# Nanobody variants against ribonuclease VapC

The nanobody covers a mostly helical surface of the bacterial ribonuclease VapC. One side is a largely nonpolar patch of leucine, proline, valine, isoleucine and alanine. The other is a charged helical stretch, where acidic residues and arginines sit near a tryptophan. All structures and binding outcomes here come from computation, and none from experiment.

Target sequence: MRFLLDTCVLSELLRAVPAQPVVDWIAAQEEVDLCISVLTVGEIHKGAEKVSDPARRTKIRKWLERDLTERFYGRILPIDIQVARVWGTVQAKAEANGRPMPAIDGLIAATAIAHDLTVVTRNTRDMEISGVSLLNPWTS

Starting nanobody: QLQLVESGGGLVQAGGSLRLSCTASGSAYSMGWFRQGPGKEREFVAVILNNKGTIGYVDSVKGRFTISRDNAKNTLYLQMNSLKSEDTAVYYCAAGFGGTMNFTYWGKGTRVTVSS

In silico complex, binder last:
Amino acid sequence: MRFLLDTCVLSELLRAVPAQPVVDWIAAQEEVDLCISVLTVGEIHKGAEKVSDPARRTKIRKWLERDLTERFYGRILPIDIQVARVWGTVQAKAEANGRPMPAIDGLIAATAIAHDLTVVTRNTRDMEISGVSLLNPWTS
Amino acid sequence: QLQLVESGGGLVQAGGSLRLSCTASGSAYSMGWFRQGPGKEREFVAVILNNKGTIGYVDSVKGRFTISRDNAKNTLYLQMNSLKSEDTAVYYCAAGFGGTMNFTYWGKGTRVTVSS
Repeated sequence: MRFLLDTCVLSELLRAVPAQPVVDWIAAQEEVDLCISVLTVGEIHKGAEKVSDPARRTKIRKWLERDLTERFYGRILPIDIQVARVWGTVQAKAEANGRPMPAIDGLIAATAIAHDLTVVTRNTRDMEISGVSLLNPWTS
Repeated sequence: QLQLVESGGGLVQAGGSLRLSCTASGSAYSMGWFRQGPGKEREFVAVILNNKGTIGYVDSVKGRFTISRDNAKNTLYLQMNSLKSEDTAVYYCAAGFGGTMNFTYWGKGTRVTVSS
């Protein structure tokens, strides 16, 4: 495993016309190198529950339960004691510098740091203070 | 742009067999077959994922059709056995990166005619 994919990457792959740099980056990777956080599963589920159209809501739920879970089986990283300790360290540093991270972003960064991963995301700014390795496939 | 080219369509007697091929210009996570019969909407036939664990079929072809892929050649196959007149359609290759929900790229199709 080398890369922790943020929610925006997975959402991009579901668009009717995904951004070509994102598609190209994904196509160049080995599937075994790609992982996600349990928090990303939670974010997608939350997004589905907020969809007002019942048919689309059901479609996203089925995709989450079948496609995403099967694709990343054994590569969905938990928030365990190791991650929690790393999170405490990086969040304290961010707060001391007057740049607190949103809690989910801090935990995603901590997960990546704990596992020596690169976070793949469109918005690198929110996690920069953590010192985590970052990659934006929309621009690179 | 991922490009998809189907081949292997033709005229076949009911009960016969055909093998369709689809060559892709690059790799994809999901590949599948769809078909459009005369006067009908395009319908799902089969899907295979690059995880080697997920294959799906529409109920009407289960036990008769077999989807497979050769990742080294970027080629998708559909083995169609025990063909029925209802299988007459233009068969389309499709590909994507979002699993079974989204197919972004489409071939031009290959025609299969099953005569009785």

Numbering is sequential along each chain and follows no antibody scheme. At the start, binder Y29 in CDR1 rests against target E31 and R71, and binder T54 in CDR2 hydrogen-bonds to target E70. CDR3 spans both sides: its F97 lies on target V23, I26 and A27, while the backbones of its F97, G98 and T100 bond to target R71, W63 and D67, respectively.

## T104H

Binder T104, late in CDR3, only grazes target P18. With histidine here, the variant scores above the starting design and becomes the running best. H104 hydrogen-bonds to the backbone of target L13 and lies against L13, P18 and V23. The ring probably fills space that threonine cannot reach, while offering a polar nitrogen to the backbone.

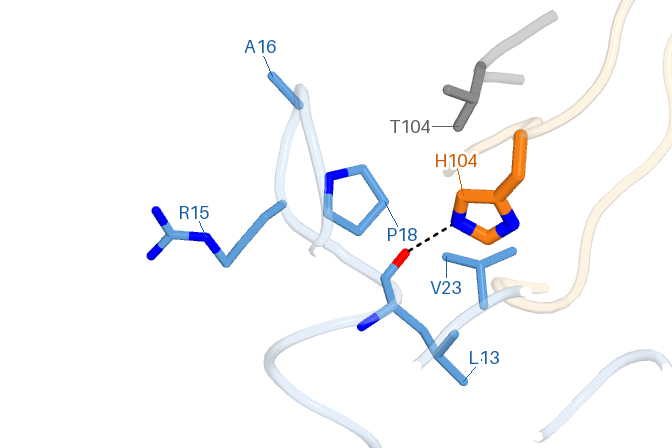
T104H beside target L13, R15, A16, P18 and V23, with the old side chain in gray, the new one in orange and target residues in blue. Only one of the repeated predictions is pictured each time, with dashes for its possible hydrogen bonds; some don't hold up in repeat predictions, and the text doesn't count them.

## K52G

Binder K52 in CDR2 has no lasting contact with the target. The predicted effect of glycine is positive, and K52G is carried forward. G52 makes no steady contact either, although binder N102 now leans on target L14. Local contacts do not explain the gain; glycine may let the loop turn more easily.

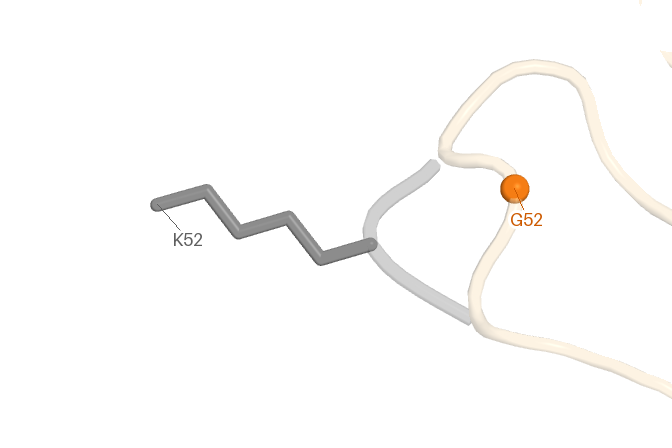
K52G, with the old binder laid onto the new pose and no target residue close enough to draw.

## Y29R+G99R

Arginine replaces both binder Y29, which rests on target E31 and R71, and binder G99, which brushes target D67. Predicted binding is far weaker, so the running best stays. The variant cannot be placed reliably on the target. Losing the aromatic ring or crowding the CDR3 turn could each be responsible, and this pair does not separate them.

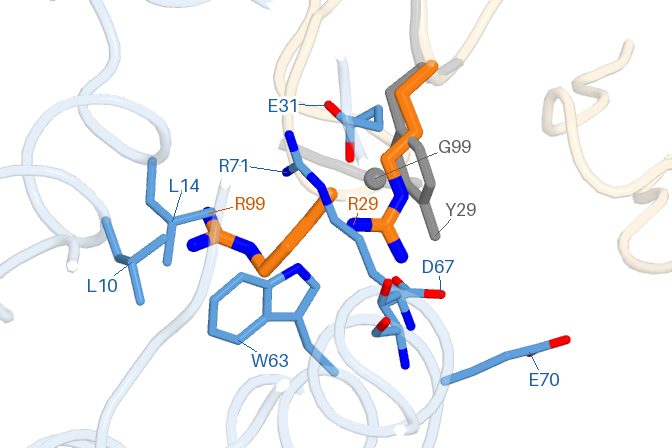
Y29R+G99R laid onto the earlier design's pose, with target L10, L14, E31, W63, D67, E70 and R71.

## L49S+T100I

Binder L49 in CDR2 lightly touches target D67, and binder T100 bonds to D67 through both backbone and side chain. The variant scores above the running best, and both substitutions are kept.

S49 hydrogen-bonds to target E70, while I100 retains the backbone bond and rests against D67. Binder S27 gains bonds to the backbone of target Q29 and E31, and binder N51 meets E70, but binder G98 loses its bond to target W63. The gain may come from this wider resettling, and neither substitution can be credited alone.

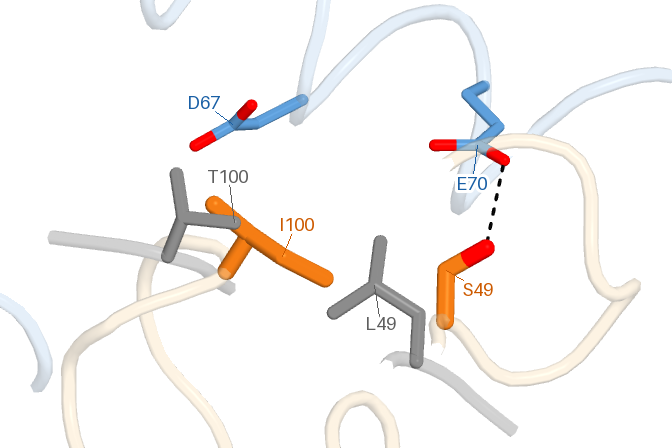
L49S+T100I with target D67 and E70.

## I100Y+M101I

Binder I100 holds target D67 by a backbone bond and side-chain contact, whereas binder M101 has no steady partner in the running best. The predicted effect is strongly negative, and the pair is dropped. Y100 keeps the D67 contacts and I101 stays unengaged. However, binder S27 loses its bonds to target Q29 and E31, and binder F97 leaves target L13. One or both new side chains may shift how the loops sit.

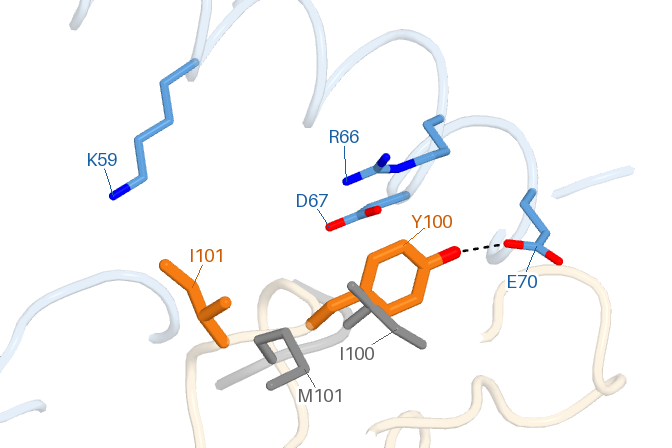
I100Y+M101I with target K59, R66, D67 and E70.

## T54G

Both the backbone and the hydroxyl of binder T54 bond to target E70. Glycine leaves predicted binding about the same, so threonine stays. The backbone bond survives, and binder N102 gains a bond to the backbone of target L14. The hydroxyl seems dispensable, perhaps because water serves an exposed glutamate equally well.

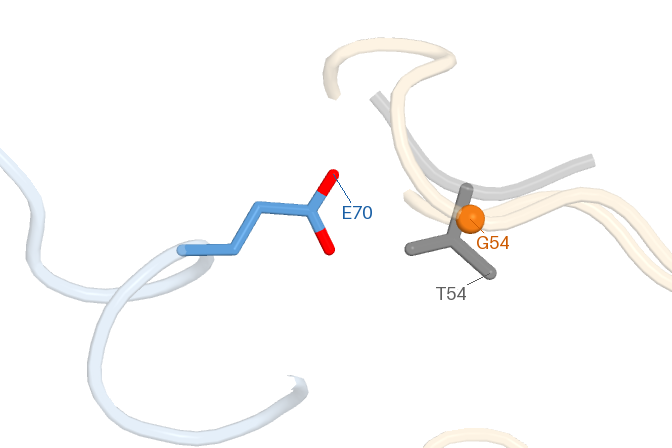
T54G with target E70.

## G52R

Binder G52 now makes only glancing contact with target E70. The arginine variant scores level with the running best and is not adopted. R52 finds no steady partner. Binder Y29 gains a bond to target D67, while bonds from binder S27 to target Q29 and from binder S49 and G53 to E70 disappear. Since arginine is tolerated, the earlier gain from K52G is hard to attribute simply to lost charge or added flexibility.

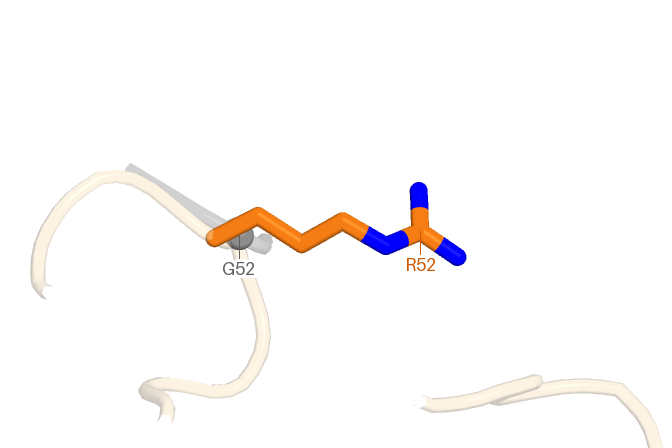
G52R, with no target residue near enough to be drawn.

## I100T+Y105S

Binder I100, against target D67, returns to threonine. Serine replaces binder Y105, which covers target V23 and A27 at the end of CDR3 and hydrogen-bonds to target D24. This variant falls far below the running best and is set aside.

S105 has no stable contact, while T100 regains its side-chain bond to D67. Binder F97 and G98 recover contacts with target V23 and W63, but binder S27 loses target E31, and binder S49 and N51 lose target E70. Uncovering the nonpolar patch may contribute, though the reversion could matter too.

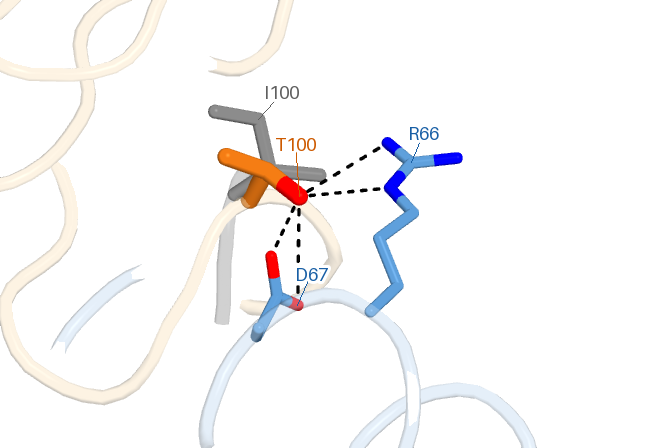
I100T with target R66 and D67.

## I100Y+H104F

Binder I100 sits against target D67, and binder H104 bonds to the target L13 backbone while touching L13, P18 and V23. Predicted binding is much weaker, and neither substitution is kept.

Y100 retains only the backbone bond to D67, and F104 touches only P18. Binder F97, G98 and Y105 gain contacts with target V23, W63 and Q20, while binder S27, G53 and N102 lose theirs with target E31, E70 and L14. Phenylalanine cannot supply histidine's hydrogen bond, a plausible cost. Yet I100Y is also in an earlier unfavorable pair, so the cause is unresolved.

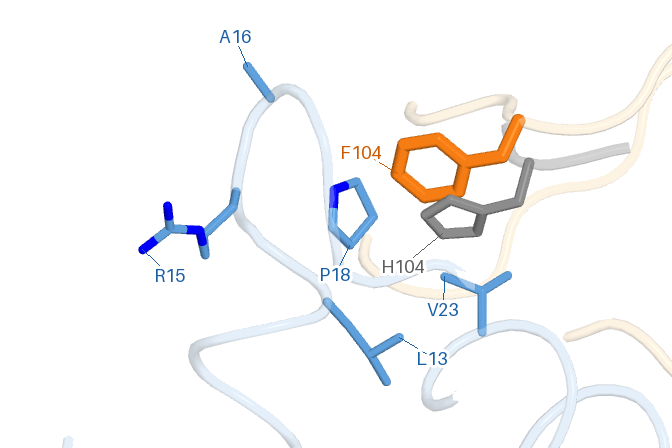
H104F with target L13, R15, A16, P18 and V23.

## F97Y

Binder F97 nestles among target L13, I26 and A27, with its backbone bonded to target R71. Adding a hydroxyl has a neutral predicted effect, and phenylalanine remains. Y97 makes the same contacts, which suggests that the shared ring and backbone do the work.

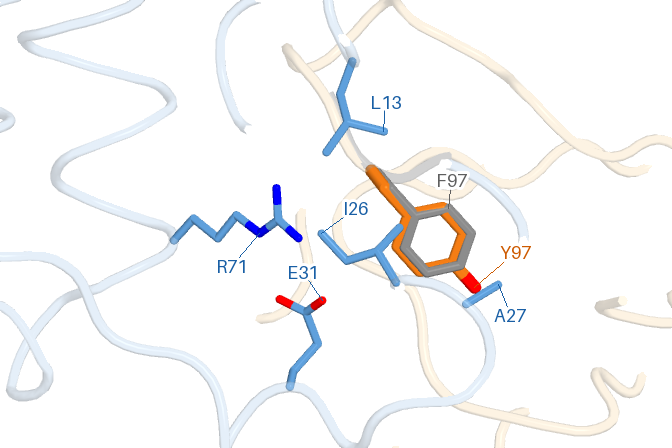
F97Y with target L13, I26, A27, E31 and R71.

## Y105V

Binder Y105 lies over target V23 and A27 and bonds to target D24. With valine, predicted binding is essentially unchanged, and the running best stands. V105 has no persistent contact, while binder S27 gains a bond to target E30. The tyrosine's contacts therefore appear either modest in value or offset by adjustments elsewhere.

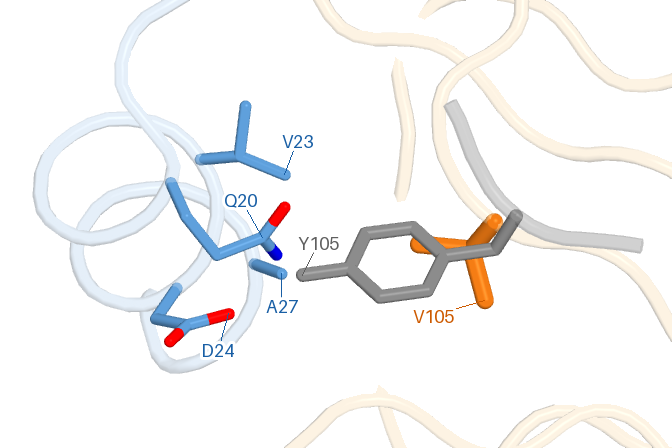
Y105V with target Q20, V23, D24 and A27.

## Y29K+N102Q

In the running best, binder Y29 bonds to target E70 and leans on target R71, and binder N102 touches target L14. The pair scores far below that design and is discarded. No dependable pose emerges, so new contacts cannot be read. As with Y29R, a flexible cation replaces a ring beside R71 and may be repelled, but N102Q could share the blame.

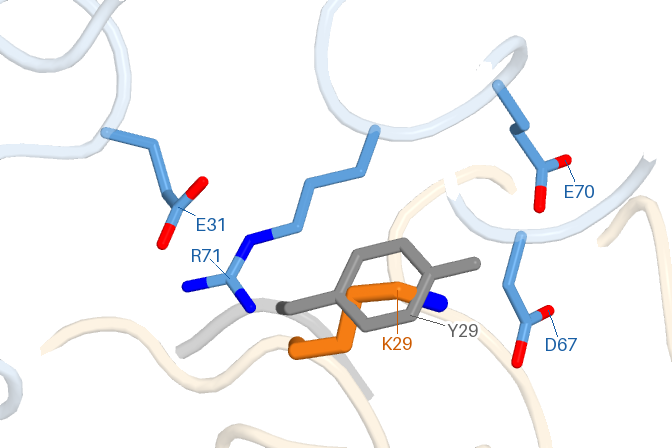
Y29K with target E31, D67, E70 and R71.

## S49L+N102L

Binder S49, bonded to target E70, reverts to leucine, and binder N102, against target L14, also becomes leucine. Predicted binding is stronger, making this variant the running best.

L49 rests along target R66, and L102 against L14. Binder Y29 bonds to target D67 and binder G98 regains target W63, while binder S27 loses its bonds to target Q29 and E31 and binder N51 leaves E70. Leucine plausibly suits both the nonpolar L14 and the hydrocarbon stem of R66, although the contributions are not isolated.

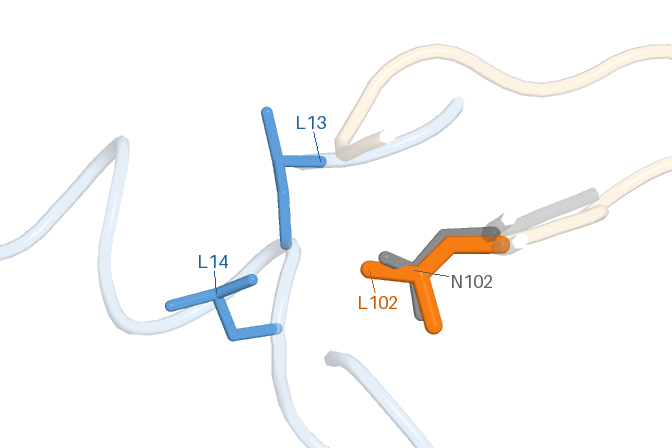
N102L with target L13 and L14.

## Y29N

Binder Y29 now hydrogen-bonds to target D67 and lies against D67 and R71. Asparagine has a large negative predicted effect, so tyrosine is retained. The variant has no trustworthy placement on the target. This single substitution points to Y29 itself: a short amide probably cannot both reach D67 and offer R71 a broad, flat face.

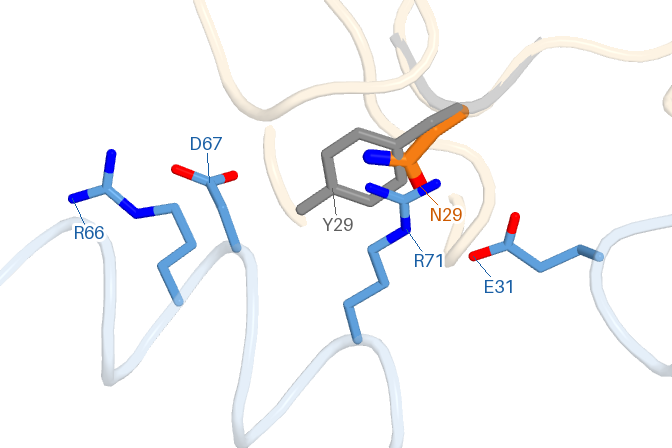
Y29N laid onto the earlier design's pose, with target E31, R66, D67 and R71.

## S27Y+Y105W

Binder S27 in CDR1 skims target A27, Q29 and E30, while binder Y105 contacts target V23, D24 and A27. Enlarging both gives far weaker predicted binding, and the running best is unchanged. The pose is too uncertain to assign contacts. Either bulky ring might crowd the target surface around A27.

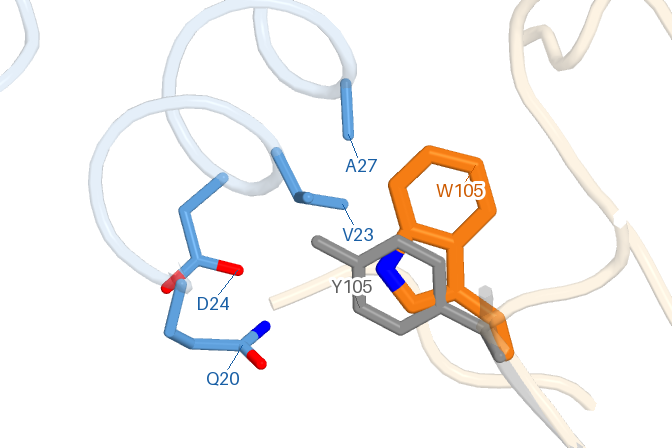
Y105W laid onto the earlier design's pose, with target Q20, V23, D24 and A27.

## Y105R

Arginine replaces binder Y105, which covers target V23 and A27 and bonds to target D24. The variant ranks far below the running best and is not carried forward. No reliable binding arrangement is found, despite the possibility of a salt bridge to D24. Because valine is tolerated in an earlier background, a long, charged side chain over nonpolar residues is a likelier cause than loss of the ring alone.

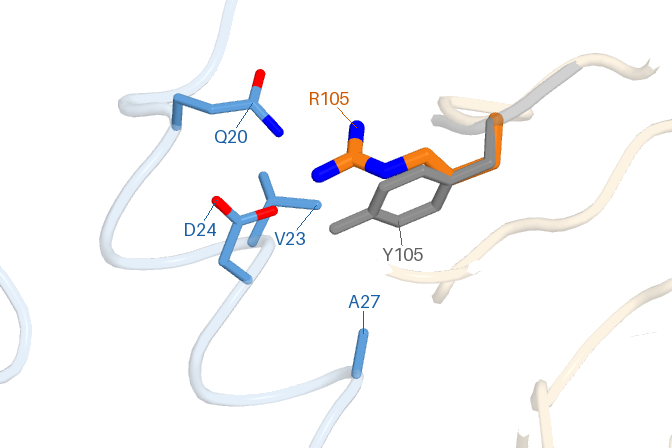
Y105R laid onto the earlier design's pose, with target Q20, V23, D24 and A27.

## I100F

Binder I100 now leans on target R66, with its backbone bonded to target D67. Phenylalanine scores about even with the running best, so isoleucine stays. F100 preserves both interactions. There seems to be room for a ring in this background, so bulk alone is a doubtful explanation for the I100Y pairs.

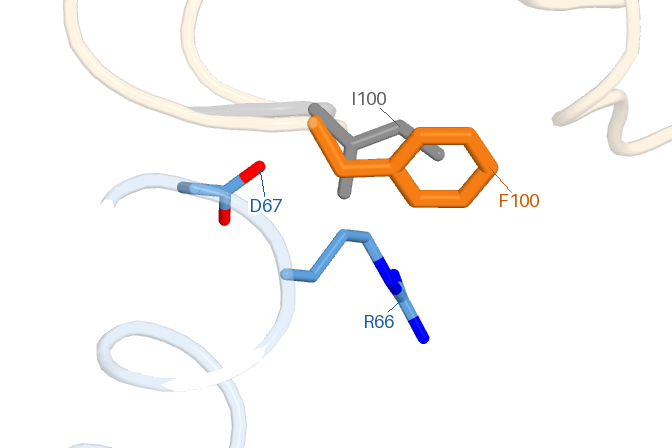
I100F with target R66 and D67.

## The overall best: K52G+T100I+N102L+T104H

The best design is the one formed by S49L+N102L, which returns position 49 to its starting leucine. It scores far above the starting nanobody, and its interface is predicted with confidence.

Final sequence: QLQLVESGGGLVQAGGSLRLSCTASGSAYSMGWFRQGPGKEREFVAVILNNGGTIGYVDSVKGRFTISRDNAKNTLYLQMNSLKSEDTAVYYCAAGFGGIMLFHYWGKGTRVTVSS

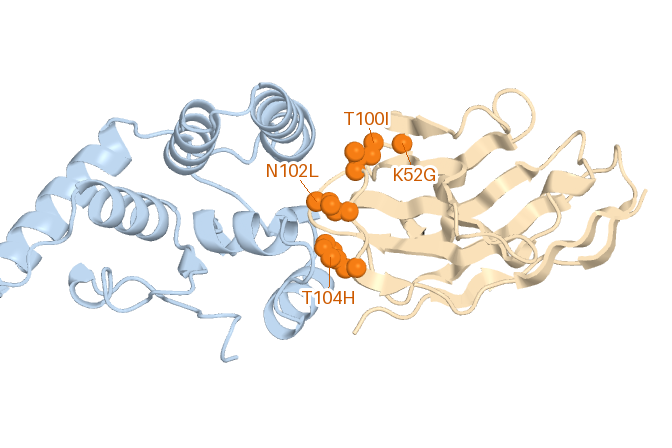
The whole final complex, with the target in pale blue, the binder in pale orange and side chains that differ from the start as orange spheres.

## What VapC wants from a binder

On the nonpolar side, the predictions favor close coverage by CDR3. Binder position 97 takes phenylalanine or tyrosine against target I26 and A27. Histidine at binder 104 covers target P18 and V23 while bonding to the L13 backbone, and its benefit appears in a single substitution. Leucine at binder 102 suits target L14, though that evidence comes from a pair. Binder 105 accepts tyrosine, which reaches target V23, D24 and A27, or the smaller valine.

On the charged side, the predictions favor tyrosine at binder 29, against target D67 and R71; every variant that replaces it scores far lower. Backbone bonds from binder 97, 98 and 100 tie CDR3 to target R71, W63 and D67. Leucine at binder 49 and isoleucine or phenylalanine at 100 lie along target R66. At the binder's edge, glycine at 52 is preferred to lysine and matched by arginine, and position 54 needs no hydroxyl.

The clearest substitutions to avoid are Y29N and Y105R. Y29R, Y29K, G99R, I100Y, H104F, Y105S, Y105W and S27Y are also suspect, although they appear only in pairs. Despite the acidic residues on this surface, no variant that adds lysine or arginine improves predicted binding, and the predictions instead favor well-fitted uncharged side chains supported by backbone hydrogen bonds.